# Reviewing an antibody interface on a Streptomyces CARDB domain

The starting antibody Fv covered several strands and adjoining loops of a CARDB domain-containing protein from Streptomyces carminius. All structures and binding effects described here were inferred by computation, not observed.

Target sequence: MWVSVEVTNQGGESASYEIEIRVTGPEGFNATVRATTNVLAPGEQASQAHTAMDMSGAPVPERAEVSIVSVTRAPS

Starting design: VH: EVQLVQSGPEVKKPGASIKVSCRASGYISRYALVTWVRQAPGQGLEWMGWIDTYEGKANSAQKFQGRVTMTTDTSTSTAYMEVRSLRSDDTAVYYCARIDQIINPDTNPYYWGQGTLVTVSS VL: DIVMTQSPLSLPVTLGQPASISCRSSRGLPDTNGYIGLNWFQQRPGQSPRRLIHNVSNRDSGVPDRFSGSGSRTDFTLKISRVEAEDVGVYYCMQMQHFPPTFGQGTKVEIK

Co-folded model of the target and the binder:
Amino acid sequence: MWVSVEVTNQGGESASYEIEIRVTGPEGFNATVRATTNVLAPGEQASQAHTAMDMSGAPVPERAEVSIVSVTRAPS
Amino acid sequence: EVQLVQSGPEVKKPGASIKVSCRASGYISRYALVTWVRQAPGQGLEWMGWIDTYEGKANSAQKFQGRVTMTTDTSTSTAYMEVRSLRSDDTAVYYCARIDQIINPDTNPYYWGQGTLVTVSS
Amino acid sequence: DIVMTQSPLSLPVTLGQPASISCRSSRGLPDTNGYIGLNWFQQRPGQSPRRLIHNVSNRDSGVPDRFSGSGSRTDFTLKISRVEAEDVGVYYCMQMQHFPPTFGQGTKVEIK
Repeated sequence: MWVSVEVTNQGGESASYEIEIRVTGPEGFNATVRATTNVLAPGEQASQAHTAMDMSGAPVPERAEVSIVSVTRAPS
Repeated sequence: EVQLVQSGPEVKKPGASIKVSCRASGYISRYALVTWVRQAPGQGLEWMGWIDTYEGKANSAQKFQGRVTMTTDTSTSTAYMEVRSLRSDDTAVYYCARIDQIINPDTNPYYWGQGTLVTVSS
Repeated sequence: DIVMTQSPLSLPVTLGQPASISCRSSRGLPDTNGYIGLNWFQQRPGQSPRRLIHNVSNRDSGVPDRFSGSGSRTDFTLKISRVEAEDVGVYYCMQMQHFPPTFGQGTKVEIK
């Protein structure tokens, strides 16, 4: 399933971001999306859809809950 | 860009094992999904299994559970797929495919290795 | 496992003419948050496969716009608006909505 991710560098320095997103569903669907951005200039955005896959083989639900587990900023 | 280079072709006898490697090079994310697909001579593609490169979590099609093991080595950016108890109908070209998890304005590219021919003959 | 059935299995096409390939799943592929795990791959003779289309209709980077995908639930279609010589090869649909991912049998496209 797709998860759309949008990251904006709201800081005053160029930075890259690491994110972790969890996607859950009612029949045990549990997928983790881990991704990094390229280096973003101040004010720059990056967005992309990622495929979230349950590695255990649980059924893909009709609806899933999406939560941000962590966001880590690395100034450069 | 990313390149996937697989180990060379091999000839095996029934009952043996084969371990195919898939090395990624170029600009790669430390977060990726590696998929293994095979193609018997003159036949279509068959999905075997997948593994994430960060936690090493893997799963495979029921047909292969119990005799296929997938692993990764993050220090060398190499994924491995081993098939044990080979049979003649395991003769195929084995492909790895990789999608890096990078958030940027570009699309997520999907890379394929060149394939590894494994011949199982008595 | 979900069976993906392609039609036709062999498709001779006149250069410059359209081509259409059907893919039917044995079970519905539900839309989950805007995602249907139905992909199309091309394998040119002697080459590794490459993905053309993901999520039913989204073209991968570098894929010409003469390729388009459509469909929902159990019925999916890949279309080539004008076949070029470089389009010769075998085309596969693949579902990854339900574990395990499964491929169709392939459709061999040839210029007649």

H: and L: mark the binder's heavy and light chains, each numbered sequentially; unprefixed residues belong to the target. The heavy chain lay over Glu18, Arg34 to Thr37 and Ala46 to Met55, while the light chain met Met1, Trp2 and the loop around Pro61. Each trial was compared with the baseline, the best design up to that point.

## 1. Heavy positions 31 and 52

H:p.Tyr31Phe with H:p.Asp52Ile was strongly disfavored by the calculation. H:Tyr31, in CDR-H1, had hydrogen-bonded to Glu18 and rested on Arg34, Ala35 and Thr36; H:Asp52, in CDR-H2, had grazed Met55. Phenylalanine lacks the hydrogen-bonding hydroxyl, but no reliable pose emerged to show which mutation mattered.

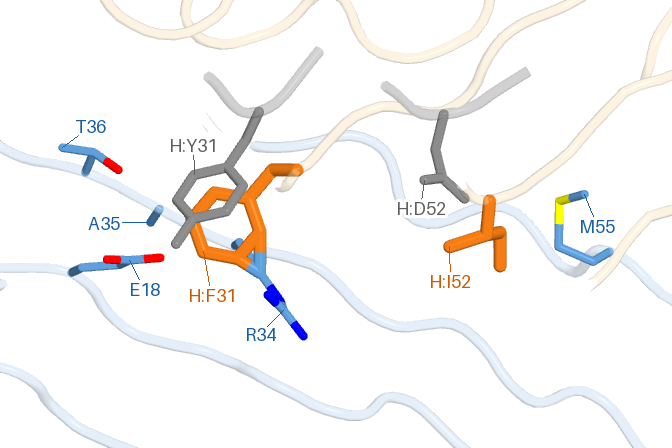
H:p.Tyr31Phe and H:p.Asp52Ile near Glu18, Arg34 and Met55, with old side chains gray, new ones orange and target residues blue. Here and below, any dashes link polar atoms that lie close in one sampled model; the text follows the consensus of the predictions, so the two can differ.

## 2. Heavy position 104

With H:p.Asn104Asp, predicted binding was stronger, and this became the baseline. The CDR-H3 asparagine had only brushed the target. Aspartate hydrogen-bonded to Asn38 and, through its backbone, to Gln48. A carboxylate accepts hydrogen bonds well from amides, which probably outweighed the packing lost at H:Leu33 and L:Tyr35.

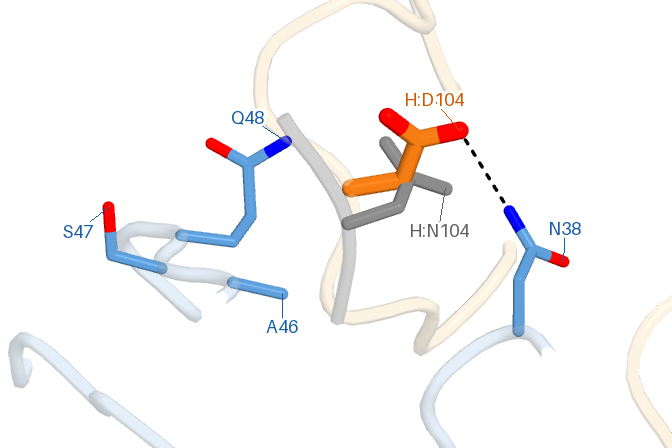
H:p.Asn104Asp beside Asn38 and Gln48.

## 3. Heavy position 102, light positions 33 and 55

Predicted affinity decreased sharply with H:p.Ile102Phe, L:p.Asn33Tyr and L:p.Asn55Asp. L:Asn33, in CDR-L1, had packed against Met1 and bonded to the Ala64 backbone; the other two made only glancing contacts. The added rings may have crowded the interface, but the complex could not be modelled confidently.

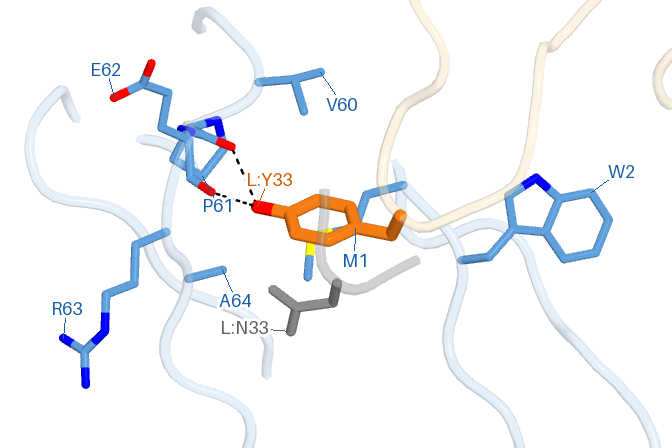
L:p.Asn33Tyr near Met1 and Ala64.

## 4. Heavy position 99, light position 33

H:p.Ile99Asp with L:p.Asn33Leu was computed to be favorable, and both were carried forward. Leucine gave up the Ala64 hydrogen bond but packed against Val3 and Val66 as well as Met1, a patch suited to an aliphatic side chain. H:Asp99 skimmed His50 and Thr51, where isoleucine had made no steady contact, and H:Ile102 gained a backbone bond to His50. Neither mutation was tested alone.

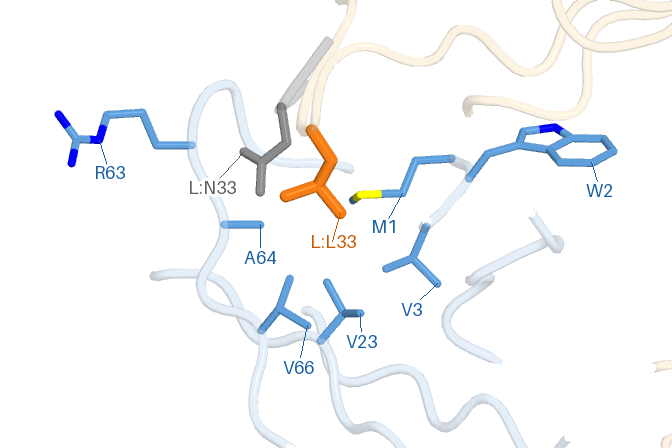
L:p.Asn33Leu among Met1, Val3 and Val66.

## 5. Heavy positions 99, 102 and 103

Combining H:p.Asp99Glu, H:p.Ile102Leu and H:p.Ile103Tyr made predicted binding much weaker. H:Ile103 had nestled among Val5, Ile19, Ala35, Thr37 and Ala46, pairing its backbone with Thr36. In a shifted pose, tyrosine lay against Trp2 and Ala49 instead, perhaps too large for the original site. H:Leu102 packed on Gln48 and His50, while H:Glu99 made no lasting contact.

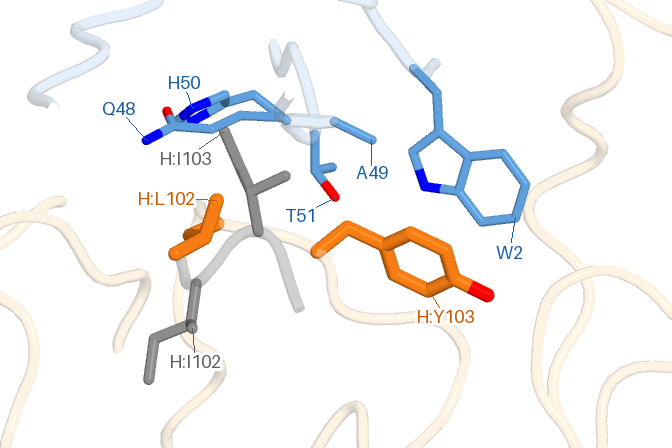
H:p.Ile103Tyr and H:p.Ile102Leu near Trp2, Ala49 and His50, with the old binder laid onto the new pose.

## 6. Heavy positions 100 and 103, light position 33

The calculation heavily disfavored H:p.Asp100Ile, H:p.Ile103Leu and L:p.Leu33Phe together, and found no dependable pose. H:Asp100 had only grazed His50, but the other mutations reshaped side chains in two hydrophobic patches. Shape may matter there as much as hydrophobicity.

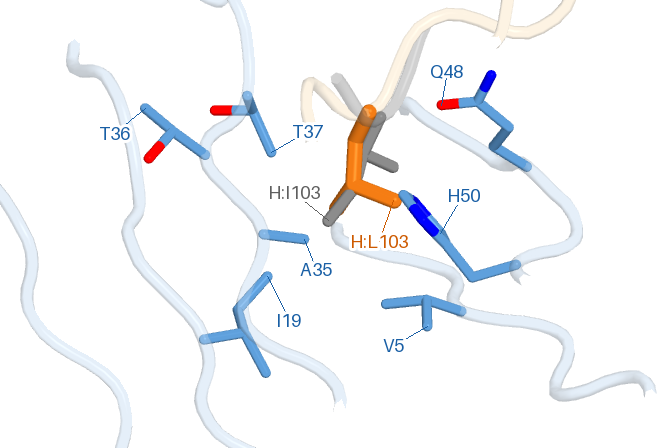
H:p.Ile103Leu near Val5, Ile19 and Thr36.

## 7. Heavy position 107

Predicted affinity decreased with H:p.Thr107Pro alone. The threonine backbone in CDR-H3 had hydrogen-bonded to Gln48, which proline scarcely reached. Proline lacks an amide hydrogen and restricts the loop, which may explain that loss and the disappearance of the bond from H:Ile102 to His50.

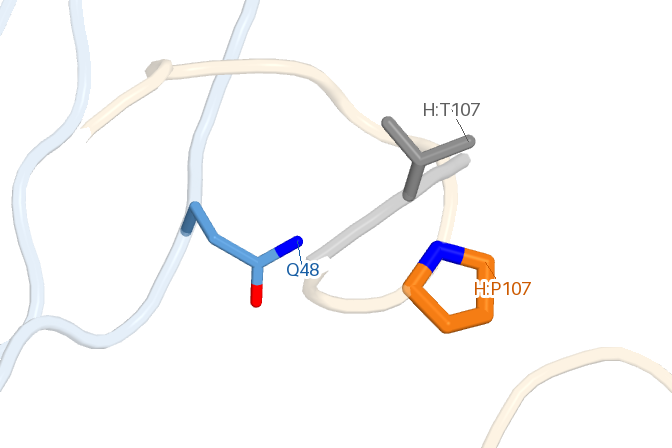
H:p.Thr107Pro beside Gln48.

## 8. Heavy positions 55, 104 and 108

H:p.Glu55His, H:p.Asp104Asn and H:p.Asn108Tyr were computed to be highly unfavorable together. They replaced residues that had made a salt bridge with Arg34 and hydrogen bonds to Asn38 and the Ala49 backbone, respectively. The pose was left uncertain, although the result agreed with the preference for aspartate in trial 2.

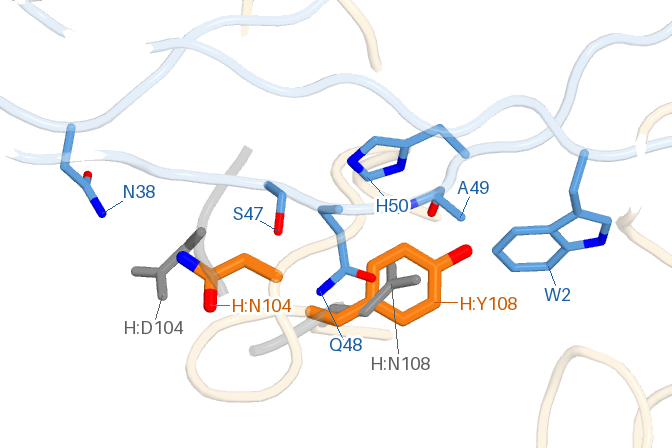
H:p.Asn108Tyr and H:p.Asp104Asn near Asn38, Gln48 and Ala49, with the variant laid onto the earlier design's pose.

## 9. Heavy positions 27 and 30, light position 101

Predicted binding was weaker with H:p.Tyr27Asn, H:p.Arg30Lys and L:p.Pro101Leu. Lysine preserved the CDR-H1 salt bridge to Glu18, H:Asn27 lost a faint contact with Asn38, and L:Leu101 brushed Met53 as proline had. These small differences did not explain the result.

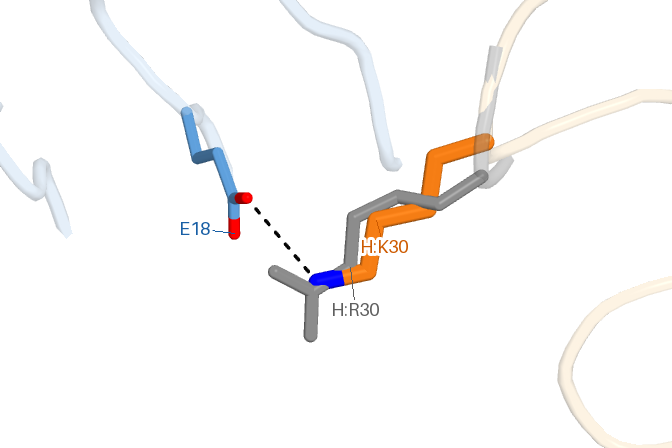
H:p.Arg30Lys opposite Glu18.

## 10. Heavy position 30, light position 96

Pairing H:p.Arg30Lys with L:p.Met96Asn decreased predicted affinity greatly. The Glu18 salt bridge survived again. In CDR-L3, methionine had packed on Thr51, whereas asparagine lay against Met53 without a hydrogen bond to the target. Heavy-chain packing on Arg34 and Ala35 also diminished, possibly contributing.

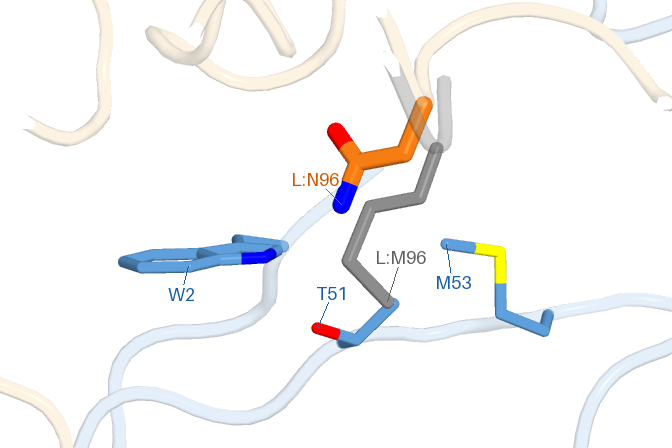
L:p.Met96Asn near Thr51 and Met53.

## 11. Heavy positions 30 and 31, light position 31

H:p.Arg30Lys, H:p.Tyr31Phe and L:p.Asp31Glu were jointly disfavored by the calculation. Lysine kept the salt bridge and phenylalanine kept the ring packing, but the hydroxyl's bond to Glu18 was gone. L:Glu31 gained only a marginal contact with the like-charged Glu62. Lost CDR-H3 hydrogen bonds to Ala49 and His50 offered another possible cause.

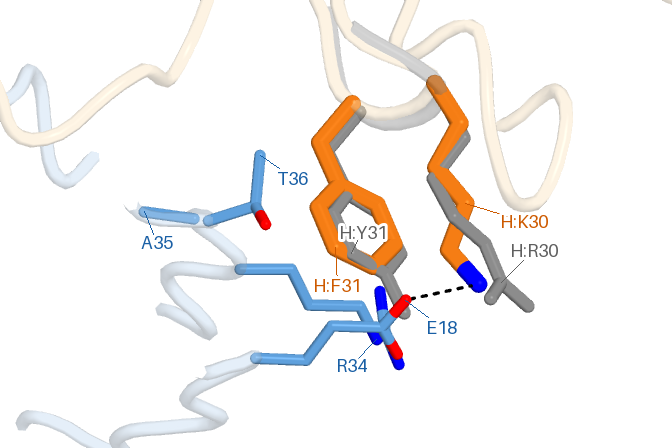
H:p.Tyr31Phe and H:p.Arg30Lys near Glu18 and Arg34.

## 12. Heavy positions 30, 31 and 100

With H:p.Arg30His, H:p.Tyr31Trp and H:p.Asp100His, predicted binding was far weaker. Neither histidine held a steady contact, and tryptophan packed only on Arg34. Both polar links to Glu18 vanished, the binder moved, and H:Gln101 paired its backbone with Thr51 instead of Thr36. Glu18 may therefore have helped position the heavy chain.

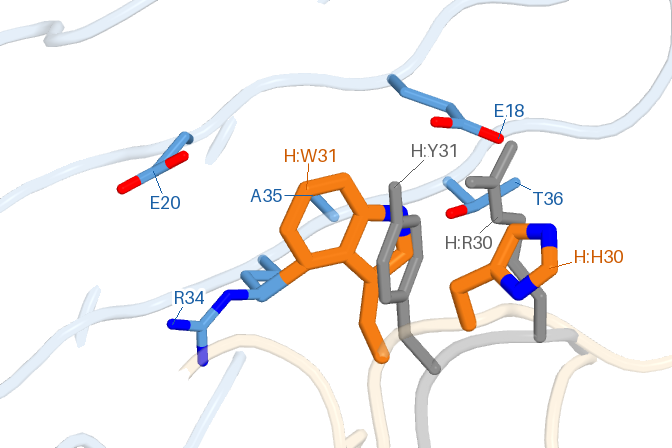
H:p.Tyr31Trp and H:p.Arg30His near Glu18, Glu20 and Arg34.

## 13. Heavy positions 107 and 110, light position 96

Predicted affinity increased with H:p.Thr107Pro, H:p.Tyr110Leu and L:p.Met96Asn, and all three entered the baseline. This time L:Asn96 exchanged methionine's Thr51 packing for hydrogen bonds to Trp2 and, backbone to backbone, Met1. H:Pro107 again lost its bond to Gln48, but the H:Asp106 backbone gained one.

Neither residue at H:110 steadily touched the target, so any effect there was probably indirect. Because the other two mutations had appeared in disfavored variants in trials 7 and 10, the gain seemed to depend on the combination.

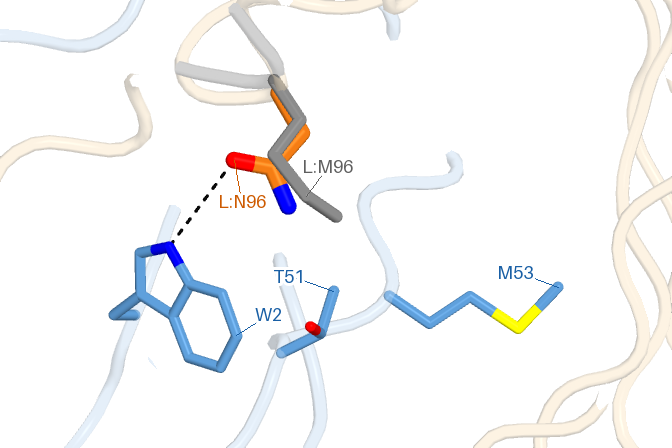
L:p.Met96Asn near Trp2, Thr51 and Met53.

## 14. Heavy position 99, light position 96

H:p.Asp99Gly with L:p.Asn96Met was computed to be very unfavorable, yielding no trustworthy pose. The mutations replaced the asparagine that had bonded to Met1 and Trp2 and an aspartate that had skimmed Thr51. Either lost polar contacts or a glycine-loosened CDR-H3 could have been responsible.

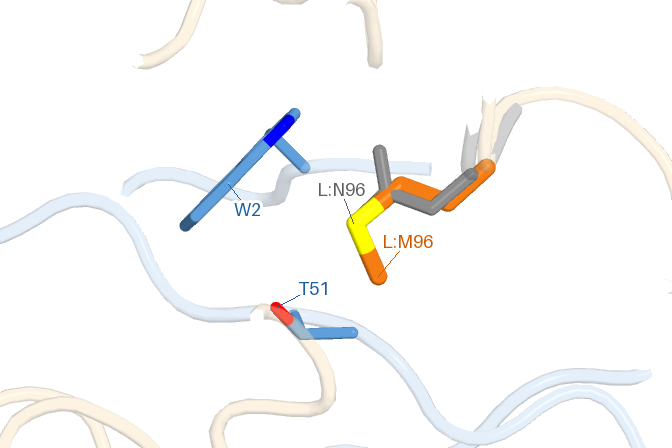
L:p.Asn96Met near Trp2 and Thr51, with the variant laid onto the earlier design's pose.

## 15. Heavy position 102

By itself, H:p.Ile102Pro weakened predicted binding severely and left the pose unresolved. Isoleucine had made only light contacts, but it sat between H:Gln101 and H:Ile103, whose backbones both bonded to Thr36. Proline plausibly distorted that pairing.

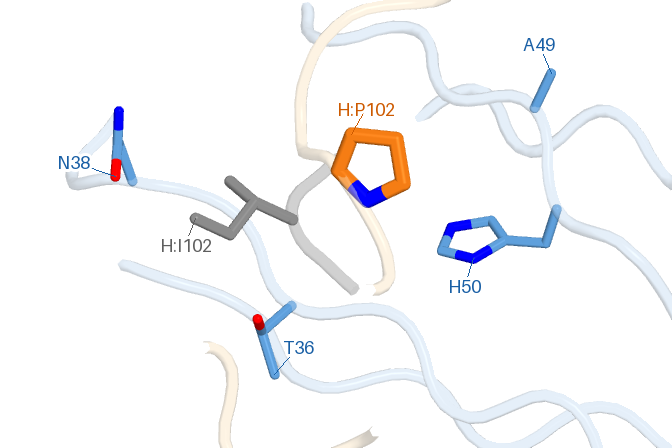
H:p.Ile102Pro near Thr36, Asn38 and His50.

## 16. Heavy position 31, light position 35

The calculation strongly disfavored H:p.Tyr31Arg with L:p.Tyr35Ser. Arginine formed a salt bridge with Glu18 but gave up tyrosine's packing from Arg34 to Thr36. In CDR-L1, serine bonded to the Trp2 backbone but lost Ser4 and Ala49. The new polar contacts apparently could not replace two broad aromatic surfaces.

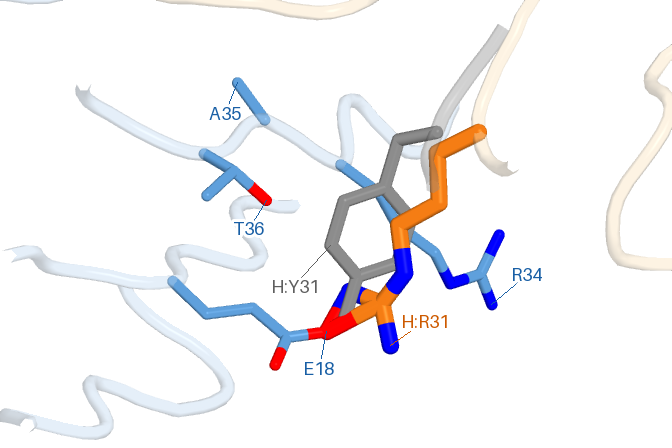
H:p.Tyr31Arg near Glu18, Arg34 and Thr36.

## The resulting design

The best design came from trial 13 and carried H:p.Ile99Asp, H:p.Asn104Asp, H:p.Thr107Pro, H:p.Tyr110Leu, L:p.Asn33Leu and L:p.Met96Asn. Its predicted binding was much stronger than the starting design's, and its interface was modelled with confidence.

Final design: VH: EVQLVQSGPEVKKPGASIKVSCRASGYISRYALVTWVRQAPGQGLEWMGWIDTYEGKANSAQKFQGRVTMTTDTSTSTAYMEVRSLRSDDTAVYYCARDDQIIDPDPNPLYWGQGTLVTVSS VL: DIVMTQSPLSLPVTLGQPASISCRSSRGLPDTLGYIGLNWFQQRPGQSPRRLIHNVSNRDSGVPDRFSGSGSRTDFTLKISRVEAEDVGVYYCMQNQHFPPTFGQGTKVEIK

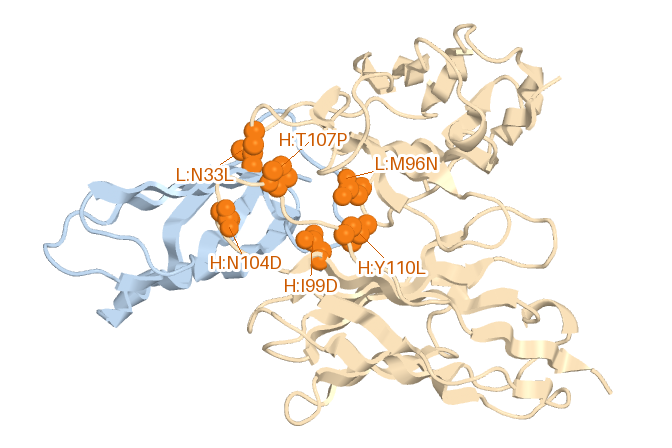
The whole final complex, with the target pale blue, the binder pale orange and side chains that differ from the start as orange spheres.

## What the predictions favored

The predictions favored a CDR-H3 that paired with Thr36 through the backbones of H:Gln101 and H:Ile103, with that isoleucine packed among Val5, Ala35 and Ala46. Beside it, aspartate at H:104 for Asn38 was the only gain isolated to one mutation.

Around this core, the favored designs kept H:Arg30 and the ring and hydroxyl of H:Tyr31 at Glu18, and an acidic H:Glu55 opposite Arg34. On the light chain, they placed aliphatic L:Leu33 against Val3 and Val66 and aromatic L:Tyr35 on Trp2. Polar L:Asn96 reached Met1 and Trp2 only alongside H:Pro107 and H:Leu110.

The calculations argued against proline at H:102, and against proline at H:107 on its own. With less certainty, since the mutations came in groups, they also disfavored replacing H:Arg30, H:Tyr31 or H:Ile103, and putting an aromatic ring at L:33.